The target is dihydrofolate reductase from Ruminococcus, the enzyme that reduces dihydrofolate to tetrahydrofolate.

Its sequence is: MNLIAAVDGAWHIGLGSRTAYYLPQDLHHFRRLTYGGVVVMGRKTFETLPHPLEGRVNLVLSRCMQPRPDIVLCRELSLLPGMLRSMENRPVWAIGGAEIYRLLLPYCTCAHMTYTERIYPADCTFPTPLPALGWMLESEEPVPDTNGEFQFRVYRNPAPKTLA

The binder is a nanobody of 118 residues, starting from: ELQLVESGGGLVQAGGSLTVSCAASGRPLSLYNDGWSRQAPGKERELVAVITVLDILKVADTVKGRFTISRDNAKNTLYLQMNSLKPEDTAMYYCAANTAWPSVKAYWGQGTQVTVSG

The two are predicted to dock like this:
């Protein structure tokens, strides 16, 4: 599976219910990459959305959330492999928050990270900086119209585990 | 500034062995997470092995048991020992070094060609 996140120079991902920074080009980037796929998120992340993400299967990992006809509810991590197998033609994206990233990171082959060296006010951090886990930066491209302050990065996991 | 130069590629028969090297200058490789990637024509780049700043080794399943990564700090050189080579190992092999923390920068060599015949 894939991971997508936006992080700052200290690997912060959020403050309260908001991302660490606002970048319209990142919203378009996120949609472009995830559209037509399965997006896997926690309840708190889902509750920040005004509506389920269009054109994507919204899979919410939550033990206590009430069922809804417009999402796929997964109550335990052990059920996730079976649910994802029923969606075998769709790319799978872990989209947060921090607990979902922590749970799924070992199973991700690739991480698309919007990055800046700036450090923003935050109360939520990405679980572990990818370099500390031996992930390697494969590519980076400047985000348009940001004067080089933001990059779209791709990290590769050298030894992804099988989700089973 | 860190610079990386690969060498040791060439033509080898299937079942044979080859070592590729990555000589570093400007900064010690021991300060980085270092790795080997490969790319065959028409295929995506594949990360095959990593040695971290803490000397932890990670190797891709496609080459596990056949390839060994090592780092010689005295020579400032990264190695990839490739054994039991197969035609599907034919690729351009790239050395990479990433700063570990807090800011990530990536450095790449120009690559060395490995061709496995038979």

The site centres on target Pro131, Met136, Leu137 and Pro158, a largely nonpolar surface with backbone groups open to hydrogen bonding. Numbering is sequential along each chain, without an antibody scheme, and all edits are to the binder. Every structure and binding outcome here is computed, and none is measured.

Does the variant with Ala100Gly and Pro102Asn show enhanced affinity over the starting design?

No, predicted affinity is greatly diminished. In CDR3, Ala100 brushes target Pro131, and Pro102 brushes target Gly9 and Trp11. After the edits, the binder cannot be placed reliably. Both free up the backbone, so the loop may lose its shape. The start remains the working design, and stays so until a variant beats it.

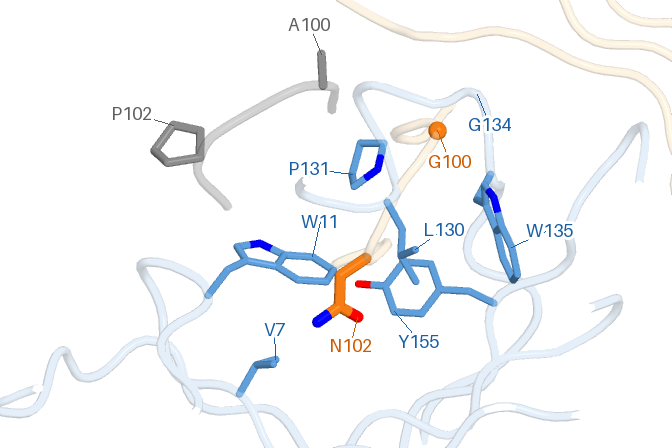
Ala100Gly and Pro102Asn are overlaid on the earlier pose near target Trp11 and Pro131, with old side chains gray, new ones orange and target residues blue. The close-ups each come from a single predicted structure, whose polar contacts are dashed; the discussion ignores those that don't recur across predictions.

Do Asn98Gln and Ala106Lys damage the interface?

Yes, binding is predicted to suffer badly. In CDR3, Asn98 lies against target Met136 and hydrogen-bonds to the backbone of target Leu137, a residue that binder Ala106 also rests on. The variant has no dependable binding mode. Glutamine may overreach the bond, or lysine may crowd a nonpolar contact.

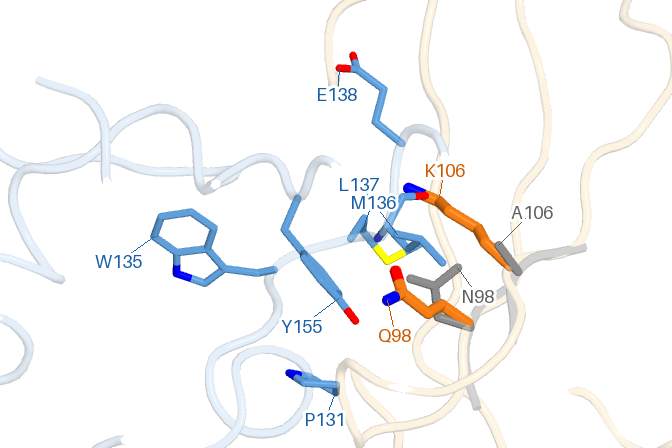
Asn98Gln and Ala106Lys are overlaid on the earlier pose near target Met136 and Leu137.

How would you describe the impact of Asn33Gly on binding?

Strongly negative, by prediction. Asn33 in CDR1 hydrogen-bonds to the backbone of target Pro131. Glycine has no side chain to do so, and no convincing complex emerges. Since this edit stands alone, it suggests the amide matters, though added flexibility could also hurt.

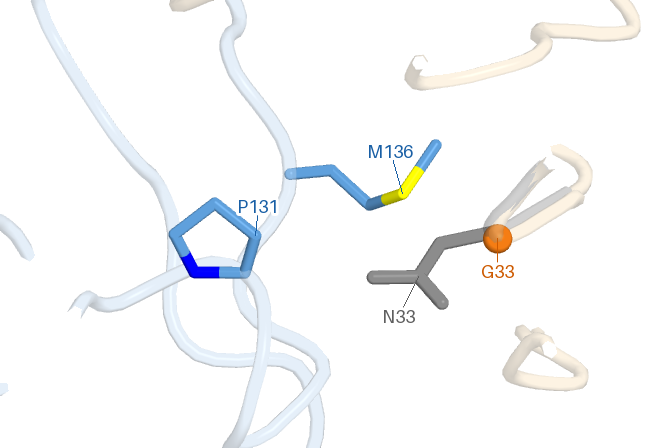
Asn33Gly is overlaid on the earlier pose near target Pro131 and Met136.

Do Ala96Trp and Val104Phe disrupt the binder's association with the target?

Yes, modelled association is severely disrupted. In CDR3, Ala96 grazes target Met136, while Val104 nestles against target Pro131 and Leu137 and hydrogen-bonds through its backbone to target Arg153. The variant's placement is uncertain, perhaps because one or both rings are too bulky.

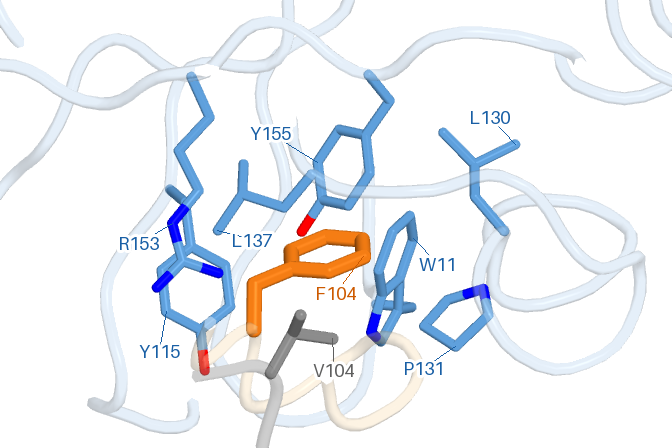
Val104Phe is overlaid on the earlier pose among target Pro131, Leu137 and Arg153.

Do Thr99Leu and Pro102Tyr enhance affinity over the working design?

No, computed affinity falls sharply. These CDR3 positions make only glancing contact, Thr99 with target Pro131 and Pro102 with target Gly9 and Trp11, which hardly explains why the variant finds no clear seat. Proline's stiffness may help hold the loop, although neither edit to it is tested alone.

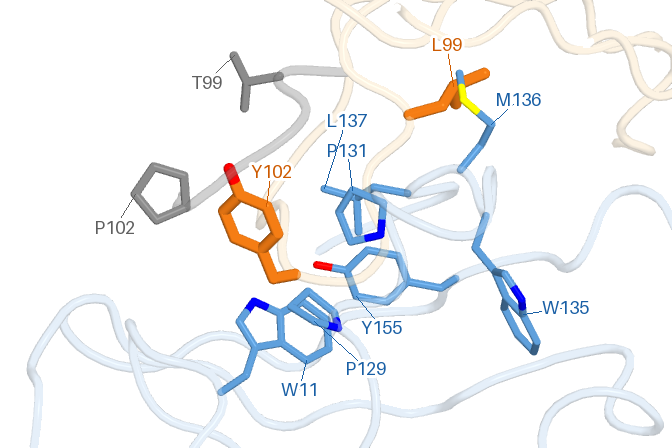
Thr99Leu and Pro102Tyr are overlaid on the earlier pose near target Trp11 and Pro131.

Would you be able to tell me whether Gly35Glu and Ala96Val damage the interface?

Yes, binding is expected to suffer greatly. Gly35 in CDR1 and Ala96 in CDR3 both skim target Met136, and their replacements yield no trustworthy arrangement. There may be little room here, and burying a carboxylate beside methionine would be costly.

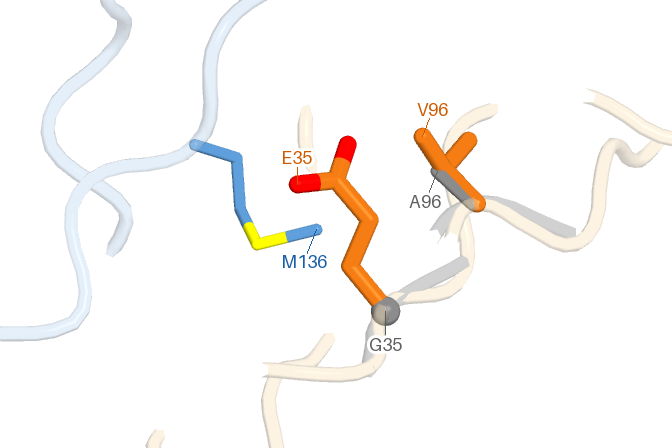
Gly35Glu and Ala96Val are overlaid on the earlier pose beside target Met136.

What is the impact of Asn33Tyr and Ser103Asp on binding?

Very negative, the prediction suggests. Tyrosine removes the CDR1 amide that bonds to the backbone of target Pro131. In CDR3, Ser103 lightly meets target Tyr115 and Glu117, and the latter could repel an aspartate. Either change might explain why the binder no longer docks convincingly.

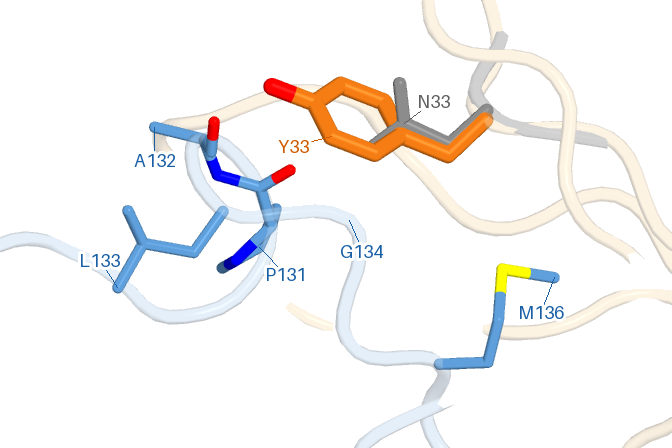
Asn33Tyr is overlaid on the earlier pose near target Pro131 and Met136.

Does Trp101Tyr disrupt association with the target?

Yes, predicted association is heavily disrupted. Trp101 in CDR3 lies against target Trp11 and Pro129, whereas tyrosine's contacts cannot be assigned with confidence. Being aromatic is apparently not enough, and this patch may need tryptophan's broader double ring.

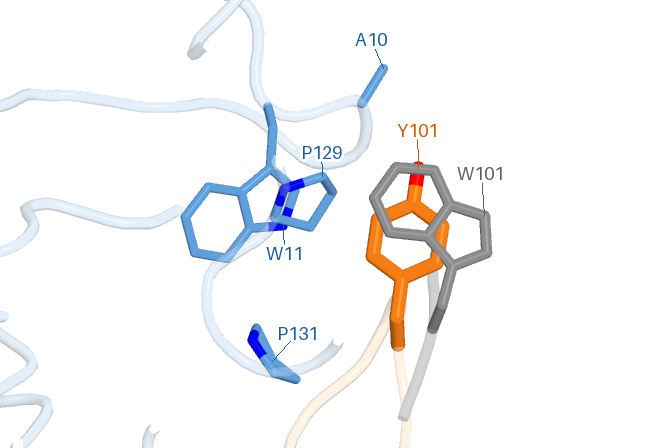
Trp101Tyr is shown with target Trp11, Pro129 and Pro131.

Does the variant with Lys58Glu and Asn98Trp show enhanced affinity?

No, expected affinity is much diminished. Lys58 in CDR2 hydrogen-bonds to the backbone of target Leu133 and leans on target Pro158. Glutamate cannot donate such a bond, while tryptophan removes the CDR3 amide that bonds to target Leu137. No reliable complex results, and either loss could be responsible.

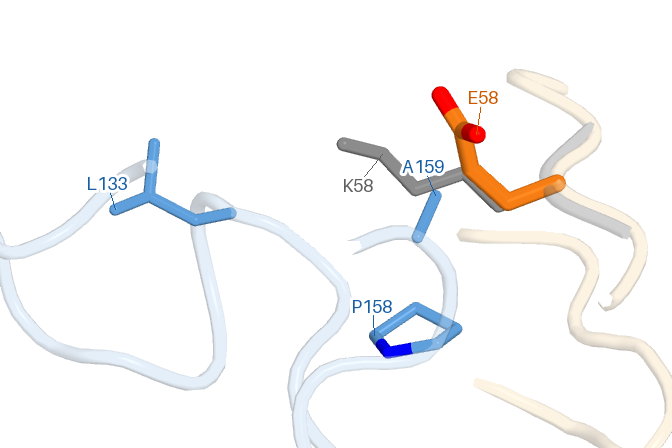
Lys58Glu is overlaid on the earlier pose near target Leu133 and Pro158.

Do Asp34Asn and Ser103Lys damage the interface?

No, they are predicted to benefit binding greatly. Where Ser103 only brushes the target, Lys103 reaches from CDR3 to lie against target Glu117 and form a salt bridge with it. Binder position 34, in CDR1, grazes target Met136 before and after. The salt bridge is the visible explanation, but removing aspartate's charge may contribute too. Both edits enter the working design.

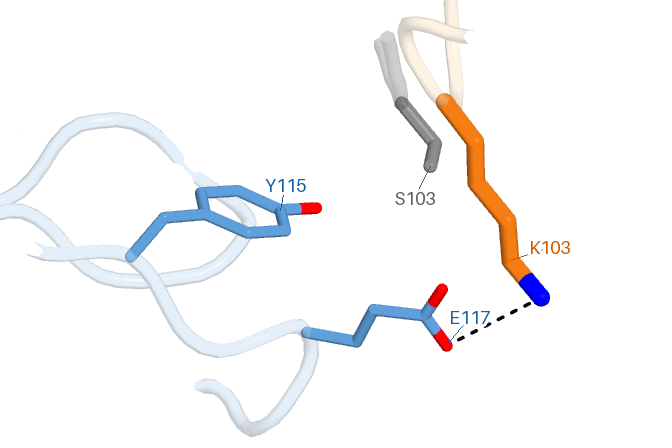
Ser103Lys is shown with target Tyr115 and Glu117.

How would you describe the impact of Gly35Glu and Ala97Val?

Strongly negative for modelled binding. Gly35 in CDR1 and Ala97 in CDR3 just reach target Met136, and the variant has no well-defined position on the target. Glutamate again accompanies a large loss, which fits a tight, nonpolar space, but valine may share the blame.

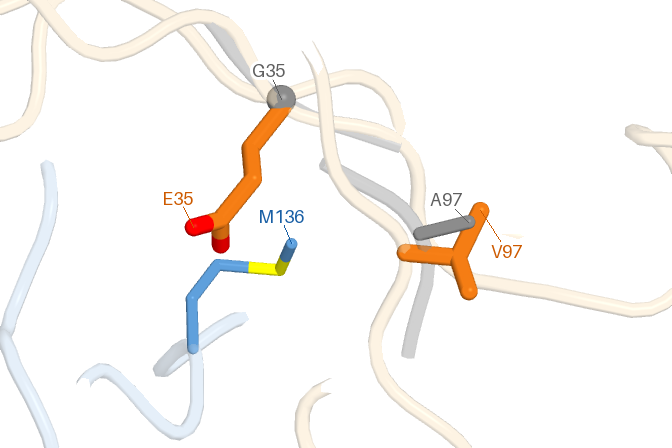
Gly35Glu and Ala97Val are overlaid on the earlier pose beside target Met136.

Does Ala96Gly disrupt the binder's association with the target?

No, predicted association is promoted. This CDR3 position touches target Met136 only faintly with either residue, and the gains appear elsewhere. Binder Arg45 now rests against target Glu138, binder Asn98 against target Leu137, and binder Trp108 against target Met136. Removing a methyl group may let the surrounding surface settle closer. The working design takes on Gly96.

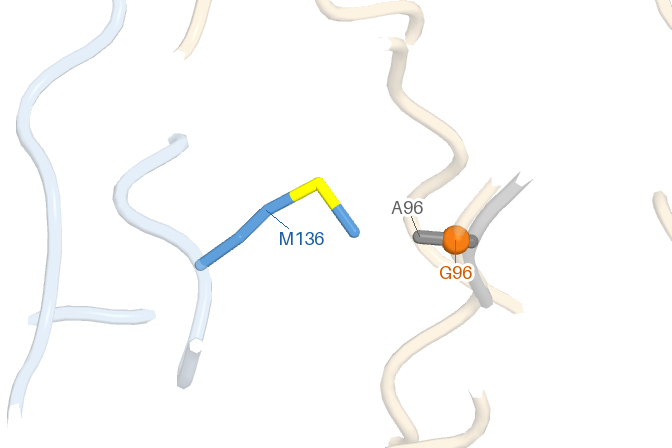
Ala96Gly is shown beside target Met136.

Do Asn34Asp and Gly35Asn enhance affinity over the working design?

No, computed affinity is far lower. Both CDR1 residues lightly touch target Met136 beforehand, and afterwards the binder's placement is unreliable. The restored charge could hurt, as could a side chain where glycine leaves space, and this pairing cannot separate them.

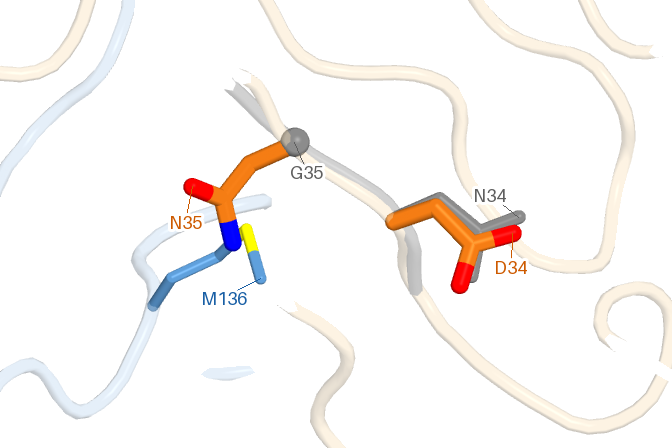
Asn34Asp and Gly35Asn are overlaid on the earlier pose beside target Met136.

Can you tell me whether Gly35Val and Val50Trp damage the interface?

Yes, predicted binding suffers severely. Val50 in CDR2 fits against target Met136 and Pro158, and Gly35 in CDR1 skirts the same methionine. Although both replacements are hydrophobic, no credible complex forms, which points to excess bulk.

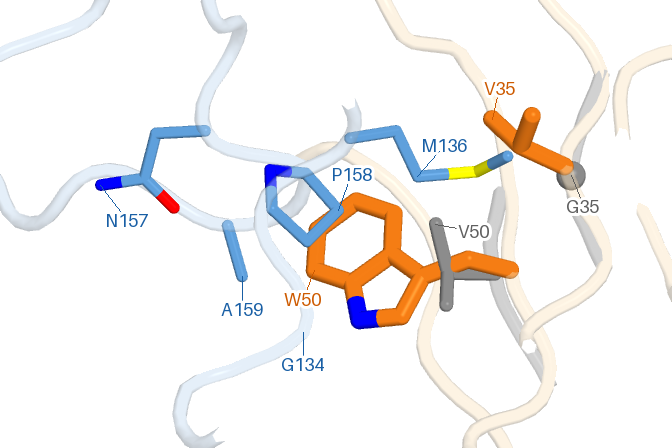
Gly35Val and Val50Trp are overlaid on the earlier pose near target Met136 and Pro158.

What impact does Asn34Ser have on binding?

Negligible, by prediction. Serine, like asparagine, only grazes target Met136, so this CDR1 position seems not to need the amide. The working design keeps Asn34.

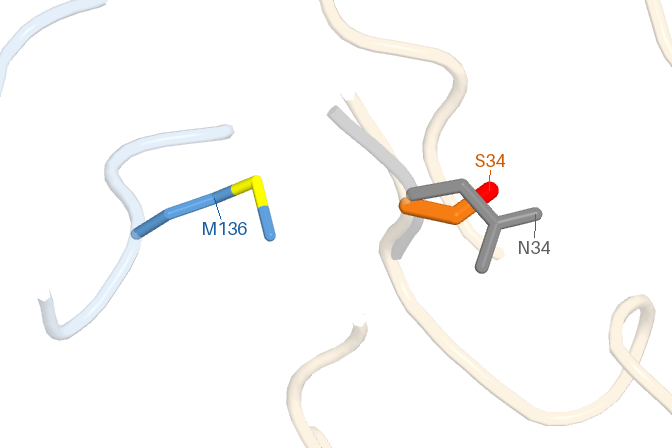
Asn34Ser is shown beside target Met136.

Which design comes out best overall?

It is the one carrying Asp34Asn, Ala96Gly and Ser103Lys. Its predicted binding is far better than the start's, and its interface is modelled with moderate confidence.

Its sequence is: ELQLVESGGGLVQAGGSLTVSCAASGRPLSLYNNGWSRQAPGKERELVAVITVLDILKVADTVKGRFTISRDNAKNTLYLQMNSLKPEDTAMYYCGANTAWPKVKAYWGQGTQVTVSG

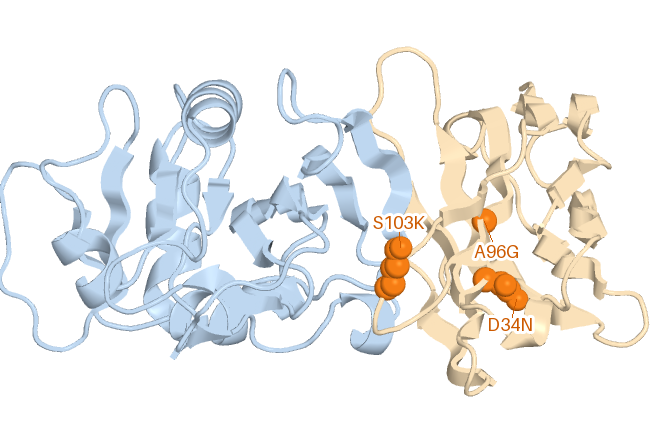
The final complex shows the target in pale blue and the binder in pale orange, with side chains that differ from the start as orange spheres.

What does this target want from a binder?

The predictions favor hydrogen-bond donors facing the target's backbone: binder Asn33, Lys58 and Asn98 meet target Pro131, Leu133 and Leu137 respectively. They also favor modest nonpolar side chains, with binder Leu47 and Val50 over target Met136 and Pro158, and binder Val104 and Ala106 against target Leu137. A broad ring is preferred at binder Trp101, beside target Pro129.

Around this core, the best model pairs opposite charges: binder Lys103 with target Glu117, and the binder's framework residues Arg45 and Glu44 with target Glu138 and Arg156. Framework Trp108 adds packing and hydrogen bonds along the target strand from Met136 to Glu138.

Near target Met136, the predictions favor glycine at binder positions 35 and 96, and accept asparagine or serine at 34. They disfavor added bulk or negative charge there, loss of the hydrogen-bond donors, and replacement of binder Pro102, though most of those cautions rest on paired edits.